# Minibinder variants against an HNH endonuclease signature motif containing protein

The target was an HNH endonuclease signature motif containing protein from Eubacteriales.

Target sequence: MKKICPRCNRRLVSVSKKYCEVCEAKVNDRHKEYKKYRTDDKEQRFYSDPVWRCKRDKIKYLDNGYCLSCLDKHDIKSMDTVHHIVELKEDWNKRFDKDNLISLCESCHQVVHYKYKTIDKEQTQNELKAILRKFRDE

Starting binder sequence: NPSPKERAMKREIARYHKKFRKKDIKLLAKQKAEARRIGNMEAVDEWLRKYMREMRKVVQAILEKYERD

Predicted complex (target, then binder):
């Protein structure tokens, strides 16, 4: 026995089903959009949180206000941002780990994001961790 | 908004970093020239590592000063 789909009021569907196939796909698309929105909002709240600002300042002090990637090339340049080597979306639990946080100038930060997208993210992350080990030894 | 104490602390650290930036550039240039002369650029990395450690000690002392006050 079939019924008219209660969402679209156009297609017949088995009475055992909630919606027709077209409407089921649209419901799934809304779940994907909602999940993406929640993720972006979560990160915006993180970067606005005073706890993060306090941690960012501590990392800046560990790195003496310098871009560590420039320092590795034997150049002095002021940092502009603290970068998460393992990104927030990859592992939320590492968001405050000092060994996951590196001070970079804007130029080096853009190069890192380019490499993450186009070369080898894991290799780039390992290179950044090696820079941390070089300048932040115990 | 940061407290007056926190602003004073950050100003002291910023003055320290500003005061030593010109010196750091000159010292790094000297270390690079010496490393080139002896053929050992890893000596620059060793110098930077030690220098960064010393600068962190100064900043840490400033942080502890403001926690006691």
């Amino acid at each position: 026995m079939k019924k008219i789909c209660p969402r679209c009021n156009r297609r017949l569907v088995s009475v055992s089903k909630k919606y027709c196939e077209v409407c089921e796909a649209k419901v799934n698309d809304r779940h994907k959009e909602y999940k993406k929105y929640r993720t972006d909002d979560k990160e915006q709240r993180f970067y606005s949180d005073p706890v993060w600002r306090c941690k960012r300042d501590k990392i800046k002090y560990l790195d003496n206000g310098y871009c560590l990637s420039c320092l590795d090339k034997h150049d002095i340049k002021s940092m502009d941002t603290v970068h998460h080597i393992v990104e927030l979306k990859e592992d939320w639990n590492k968001r405050f780990d000092k060994d996951n946080l590196i001070s970079l100038c804007e130029s080096c930060h853009q190069v890192v994001h380019y490499k993450y997208k186009t070369i080898d993210k894991e290799q780039t992350q390992n290179e950044l961790k090696a820079i941390l080990r070089k300048f932040r030894d115990e | 908004n940061p407290s007056p104490k926190e602003r004073a602390m950050k100003r002291e650290i910023a003055r320290y970093h500003k005061k030593f930036r010109k010196k750091d550039i000159k010292l790094l240039a000297k270390q690079k020239a010496e490393a080139r002369r002896i053929g050992n650029m890893e000596a620059v990395d060793e110098w930077l590592r030690k220098y960064m450690r010393e600068m962190r000690k100064v900043v840490q002392a400033i942080l502890e000063k403001y926690e006691r006050d």

All structures and outcomes described here are computed predictions, plausible but not verified by measurement.

## R21M

In the starting design, which served as the first baseline, R21 on the binder's first helix only grazed target Y66 and S78. Predicted affinity after R21M stood level with that of the baseline. The methionine lay against target Y66, I76 and K77, so a nonpolar chain could fit along these loops, but the closer contact brought no evident advantage. R21 was kept.

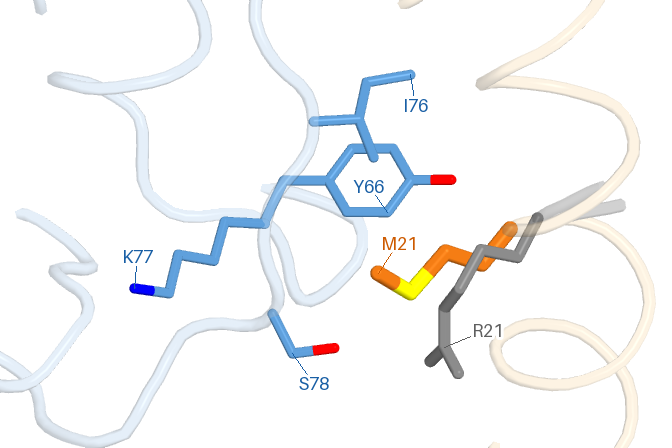
R21M beside target Y66, I76, K77 and S78, with the old side chain in gray, the new one in orange and target residues in blue. Here and below, any dashes link polar atoms that lie close in one sampled model; only those that persist from model to model count as bonds in the text.

## M55L

M55, on the binder's second helix, rested against target N64. Against the baseline, the M55L design tied on predicted affinity. Leucine held the N64 contact and also reached target Y66, while binder H17 gained a hydrogen bond to the backbone of target N64. The two hydrophobic side chains are similar in size and probably covered this loop about equally well. M55 stayed.

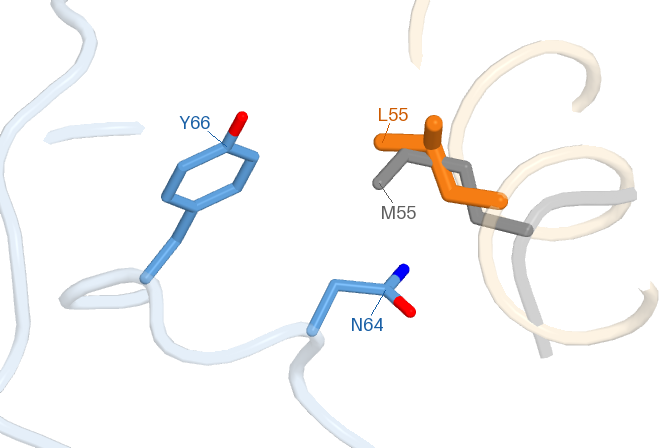
M55L with target N64 and Y66.

## R49Q

Binder R49, in the second helix, hydrogen-bonded to the backbone of target K134 and touched target D137. R49Q probably made no difference to modelled binding and was not adopted. Glutamine preserved the hydrogen bond and lay against K134 instead of D137, whose backbone now accepted a bond from binder R56. A neutral amide can donate to a backbone carbonyl, which may be why the charge was dispensable.

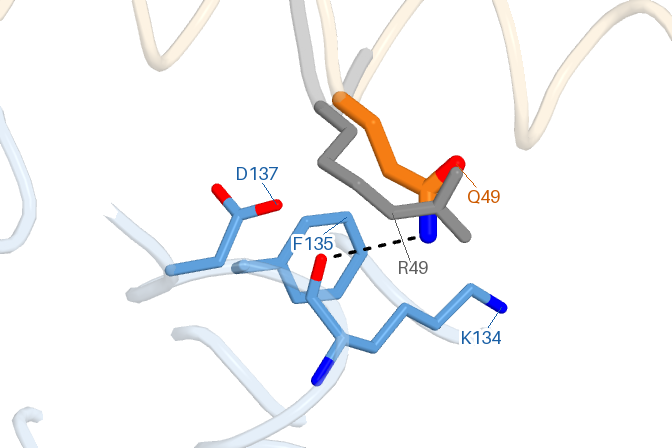
R49Q with target K134, F135 and D137.

## R56K

Further along the second helix, binder R56 leaned on target L62 and hydrogen-bonded to the backbones of target L62 and F135. For the R56K design, binding was predicted to be weaker than that of the baseline. Lysine still touched L62 but made neither bond. Since the positive charge was preserved, the lost backbone hydrogen bonding was the likely cause. R56 was retained.

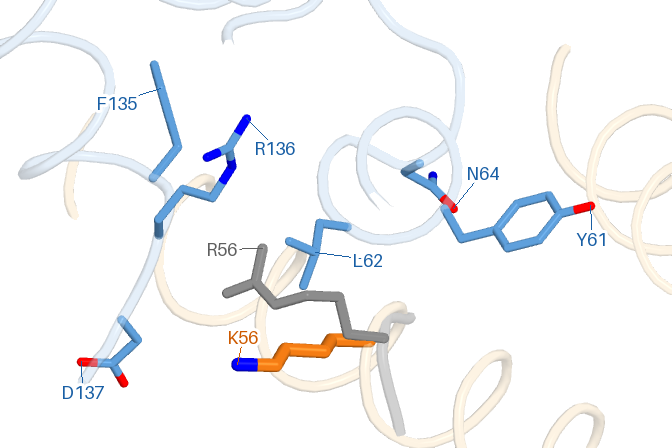
R56K with target Y61, L62, N64, F135, R136 and D137.

## H17S

The ring of H17, on the binder's first helix, sat against target N64. After H17S, computed affinity remained level with the baseline's. The short serine made no lasting contact with the target, and binder R56 picked up a hydrogen bond to the backbone of target D137. The ring's contact apparently contributed little, though removing it offered nothing either, and H17 stayed.

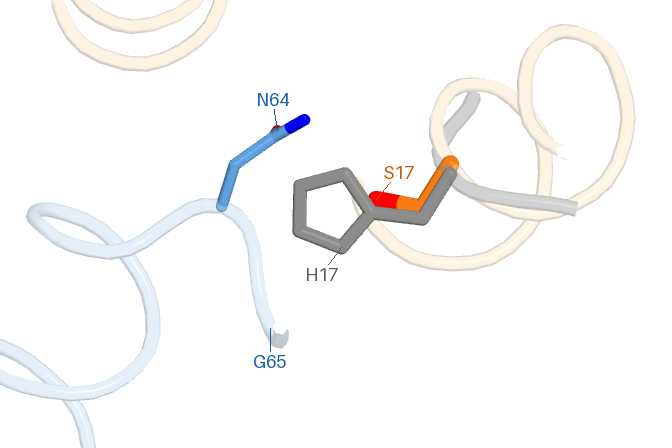
H17S with target N64 and G65.

## Y51M

Y51, in the binder's second helix, had no consistent contact with the target. Against the baseline, the Y51M design won on predicted affinity.

The methionine settled against target Y66. Nearby, binder L48 gained contact with target H74 and binder R49 with target F135, while binder L28 lost touch with H74. A flexible, nonpolar methionine can adapt to an aromatic ring, and it probably reached a surface that the rigid tyrosine could not. The shifts among its neighbors may also have helped. Y51M was carried forward as the new baseline.

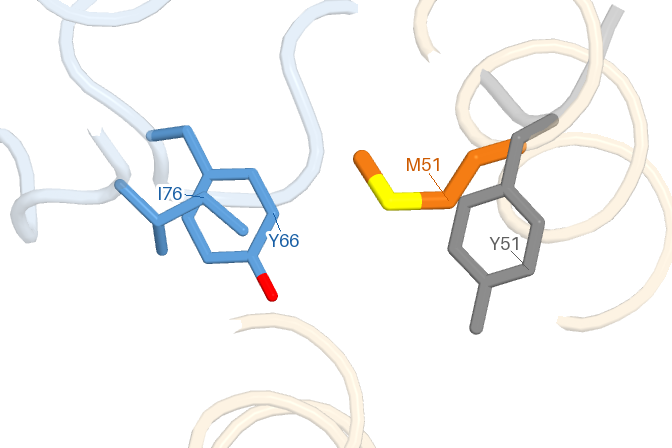
Y51M with target Y66 and I76.

## K32R

Binder K32, on the first helix, lay along target H74 and hydrogen-bonded to its backbone. K32R was predicted to make no real difference to binding. Arginine stayed in contact with H74 but lost the hydrogen bond, which suggested that this bond mattered little as long as a long side chain still covered the histidine. The baseline kept K32.

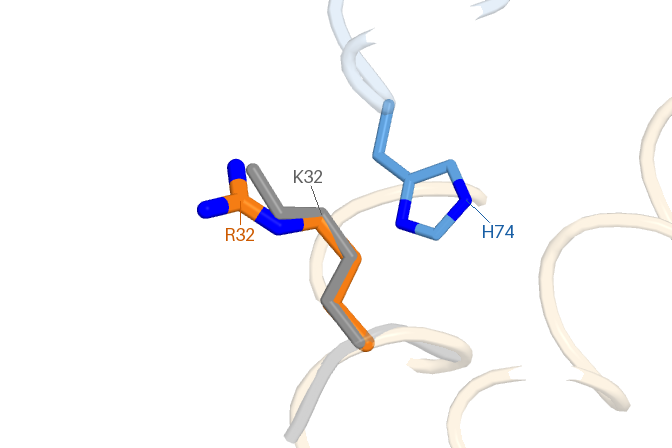
K32R with target H74.

## D45H

D45, in the binder's second helix, hydrogen-bonded to target H74 and sat against target K134 in a salt bridge. The D45H design's modelled binding was on par with that of the baseline.

Histidine kept a hydrogen bond to H74 and touched both that residue and target D72. The salt bridge disappeared, although binder R49 gained a bond to the backbone of target K134. The new contacts may have offset the lost charge pair, or the pair may have been worth little. The change was not kept.

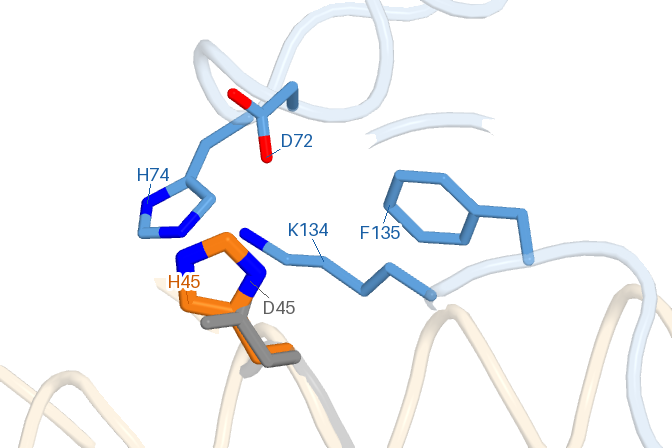
D45H with target D72, H74, K134 and F135.

## R21Q

In the Y51M baseline, binder R21 rested on target Y66 and hydrogen-bonded to target S78. Expected affinity after R21Q matched that of the baseline. Glutamine reproduced both interactions without a charge. Together with the earlier methionine result, this suggested that the position accepted fairly long side chains of differing polarity. R21 remained in place.

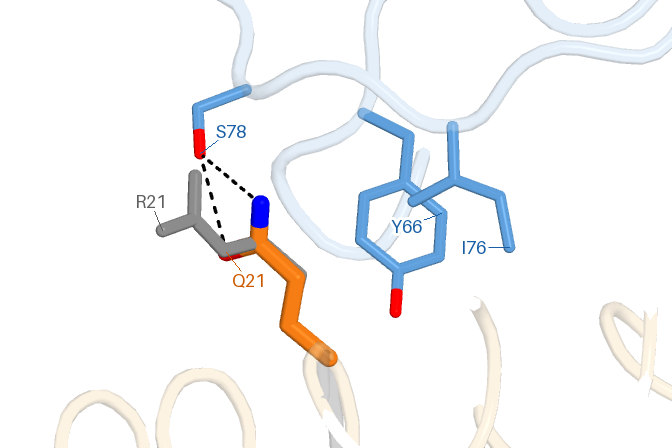
R21Q with target Y66, I76 and S78.

## I38T

I38 lay late in the binder's first helix and made no sustained contact with the target. The I38T design tied with the baseline on computed affinity. Threonine did not engage the target either, so the smaller, more polar side chain was presumably too far away to matter. I38 was kept.

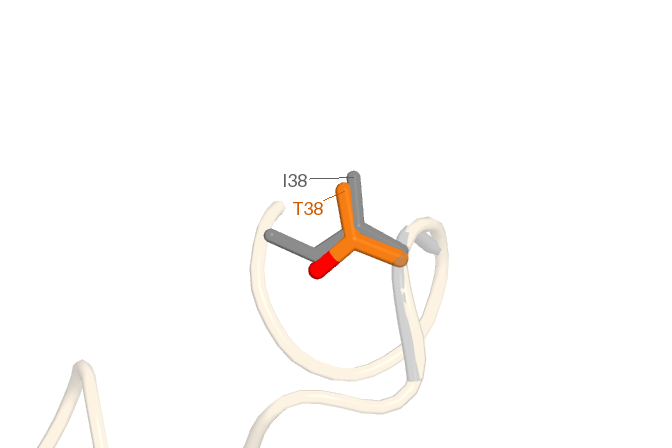
I38T, with no target residue near enough to be drawn.

## R53N

Binder R53, on the second helix, formed a salt bridge with target D137. R53N probably left modelled binding unchanged. Asparagine gave up the bridge and touched target E138. Binder R49 moved off target F135 and gained hydrogen bonds to the backbones of target K134 and D137. This end of the target chain seemed to accept alternative polar arrangements of similar worth. The change was set aside.

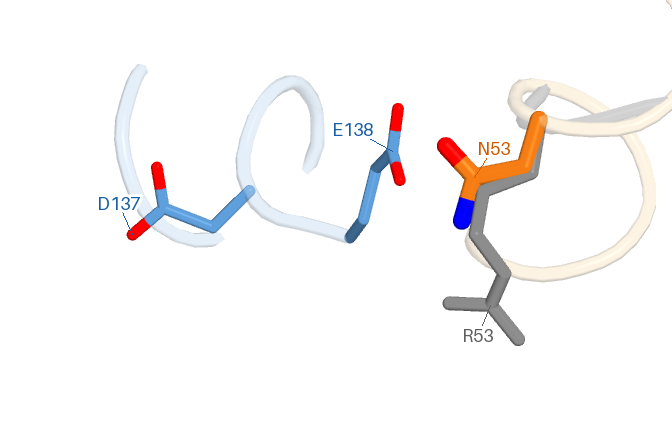
R53N with target D137 and E138.

## L28Q

L28, on the binder's first helix, nestled against the target loop residues D75 and I76. For the L28Q design, predicted binding was far weaker than that of the baseline.

Glutamine touched only I76, and the disturbance spread. Binder I25 lost contact with target I76, binder D24 lost its hydrogen bond to target Y66, and binder R56 lost its bond to the backbone of target L62. New contacts from binder M51 to target I76 and from R56 to target R136 did not compensate. Leucine likely provided a hydrophobic anchor that helped seat both helices, whereas an amide is costly to shield from water against an isoleucine. L28 was retained.

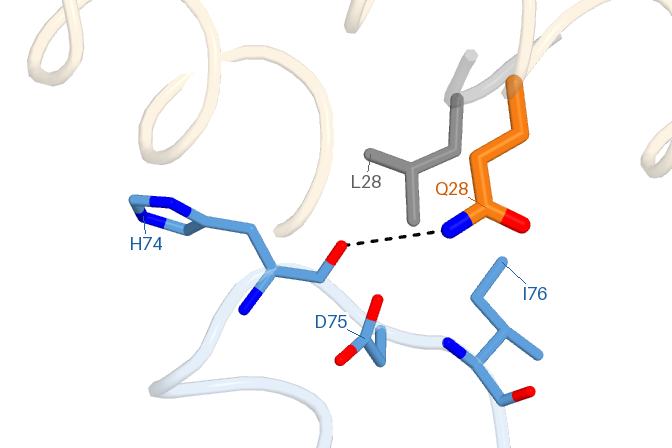
L28Q with target H74, D75 and I76.

## H17Y

Binder H17 still lay against target N64 in the baseline. With H17Y, predicted affinity stood where the baseline's did. Tyrosine made the same contact, while binder R21 slipped off target Y66. Neither a small serine nor a larger ring had shifted the outcome, so side-chain size seemed unimportant here. H17 was kept.

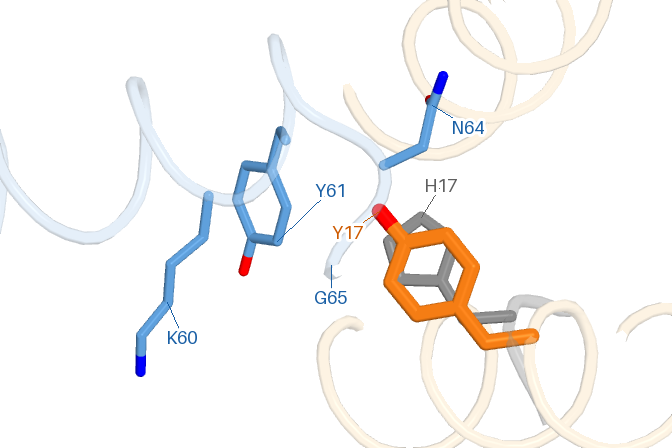
H17Y with target K60, Y61, N64 and G65.

## R56Q

In this baseline, binder R56 touched target L62 and hydrogen-bonded to the backbones of target L62, F135 and D137. Against it, the R56Q design tied on modelled affinity.

Glutamine bonded to the backbones of target Y61 and L62 and to target N64, lying against L62 and N64. Binder V59 lost its contact with target Y61. Lysine had kept the charge and lost the backbone bonds, whereas glutamine dropped the charge and found bonds of its own. Hydrogen bonding therefore looked like the real requirement at this position. With no gain predicted, R56 stayed.

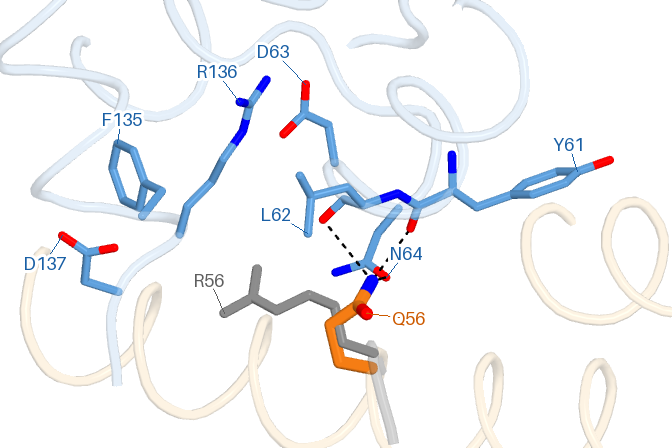
R56Q with target Y61, L62, D63, N64, F135, R136 and D137.

## F20M

F20, on the binder's first helix, made only glancing contact with target Y66. F20M probably improved binding, according to the prediction.

The methionine also did little more than brush Y66, but the backbone of neighboring binder R21 gained a hydrogen bond to that tyrosine. Replacing a bulky ring with a flexible chain may have let the helix sit more favorably beside it, although the methionine's own contacts did not explain the gain. The change was carried forward, making Y51M+F20M the baseline.

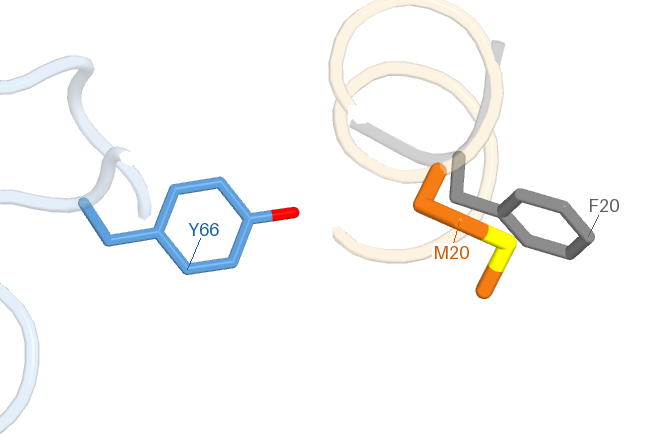
F20M with target Y66.

## I38T again

Binder I38 remained clear of the target in the Y51M+F20M baseline. When I38T was made in this setting, computed binding was on par with that of the baseline. Threonine again found no stable partner on the target, consistent with a position outside the interface, and the change was not adopted.

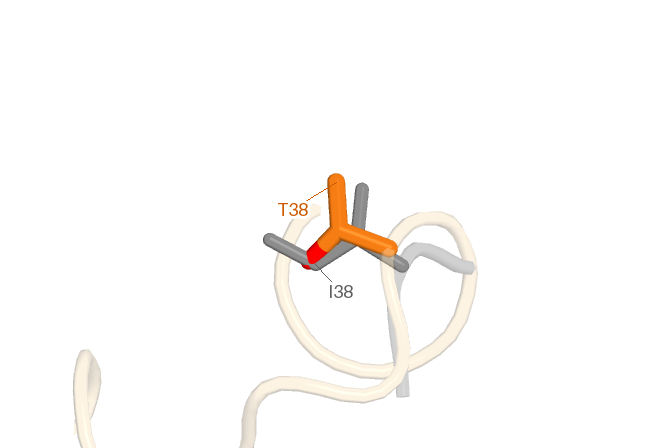
I38T, with no target residue close enough to appear.

## N1G

N1, in the loop that opens the binder chain, had no persistent contact with the target. Predicted affinity after N1G stood level with the baseline's. Glycine made no such contact either, and any added flexibility at the terminus probably did not reach the binding surface. N1 was kept.

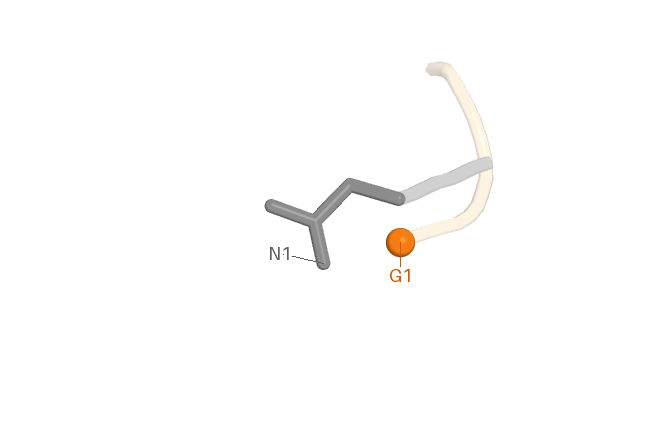
N1G, with no target residue in drawing range.

## R53H

In the current baseline, binder R53 lay against target E138. The R53H design tied with that baseline on expected affinity. Histidine touched and hydrogen-bonded to target D137, which also formed a salt bridge with binder R56. As with asparagine, contacts at the target's acidic tail rearranged without benefit, perhaps because water competes well for such groups. R53 remained.

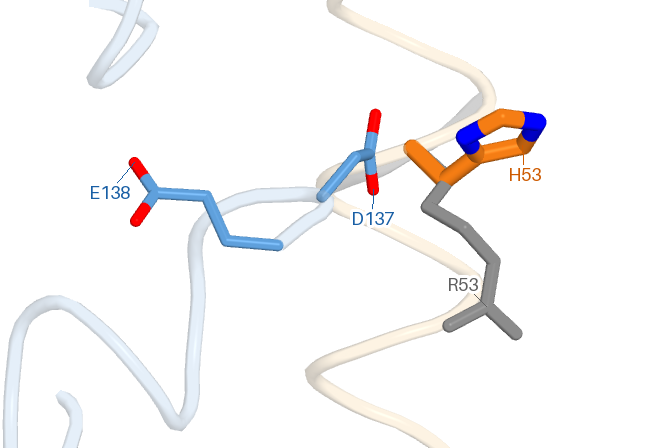
R53H with target D137 and E138.

## I25Y

I25, on the binder's first helix, rested against target I76. I25Y probably made no difference to predicted binding. Tyrosine only skimmed target D75 and I76, while the backbone of binder M20 gained a hydrogen bond to target Y66. That bond may have balanced the looser fit, or position 25 may have mattered less than nearby binder L28. The change was not kept.

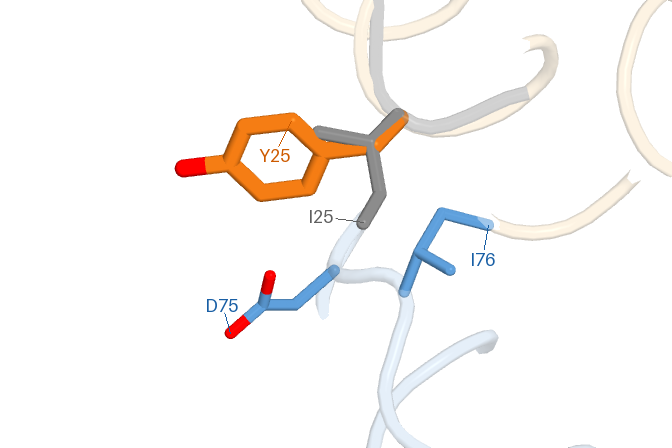
I25Y with target D75 and I76.

## The resulting design

The best design overall was Y51M+F20M, which was predicted to bind far more strongly than the starting design.

Final binder sequence: NPSPKERAMKREIARYHKKMRKKDIKLLAKQKAEARRIGNMEAVDEWLRKMMREMRKVVQAILEKYERD

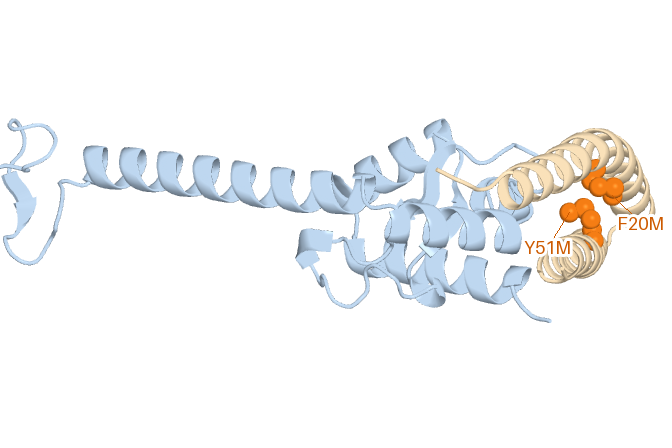
The whole final complex, with the target in pale blue, the binder in pale orange and the side chains changed by Y51M+F20M as orange spheres.

## What this target wants from a binder

The predictions favored nonpolar coverage of the target loops around Y66 and I76. Binder L28 appeared to be a key anchor on target D75 and I76. Beside target Y66, flexible methionines were preferred to the original aromatic rings at binder positions 51 and 20, with M51 making direct contact and M20 possibly acting indirectly. At binder position 56, the predictions favored a side chain able to hydrogen-bond to the target backbone around L62, and either arginine or glutamine served.

The rest of the modelled interface included binder L48 against target L71, H74 and F135, binder M52 against target D63, N64 and L71, and binder I13, V59 and L63 around target Y61. Binder K10 formed a salt bridge with target D57, and binder D24 hydrogen-bonded to target Y66. None of these binder positions was varied, so their individual importance remained untested.

Binder positions 17, 21, 25, 32, 45, 49, 53 and 55 tolerated the substitutions tried without predicted gain, even where new contacts formed, as did positions 1 and 38 outside the interface. The changes to avoid, on these predictions, were a polar side chain such as glutamine at binder position 28 and a replacement at position 56 that, like lysine, kept the charge but gave up the hydrogen bonds to the target backbone.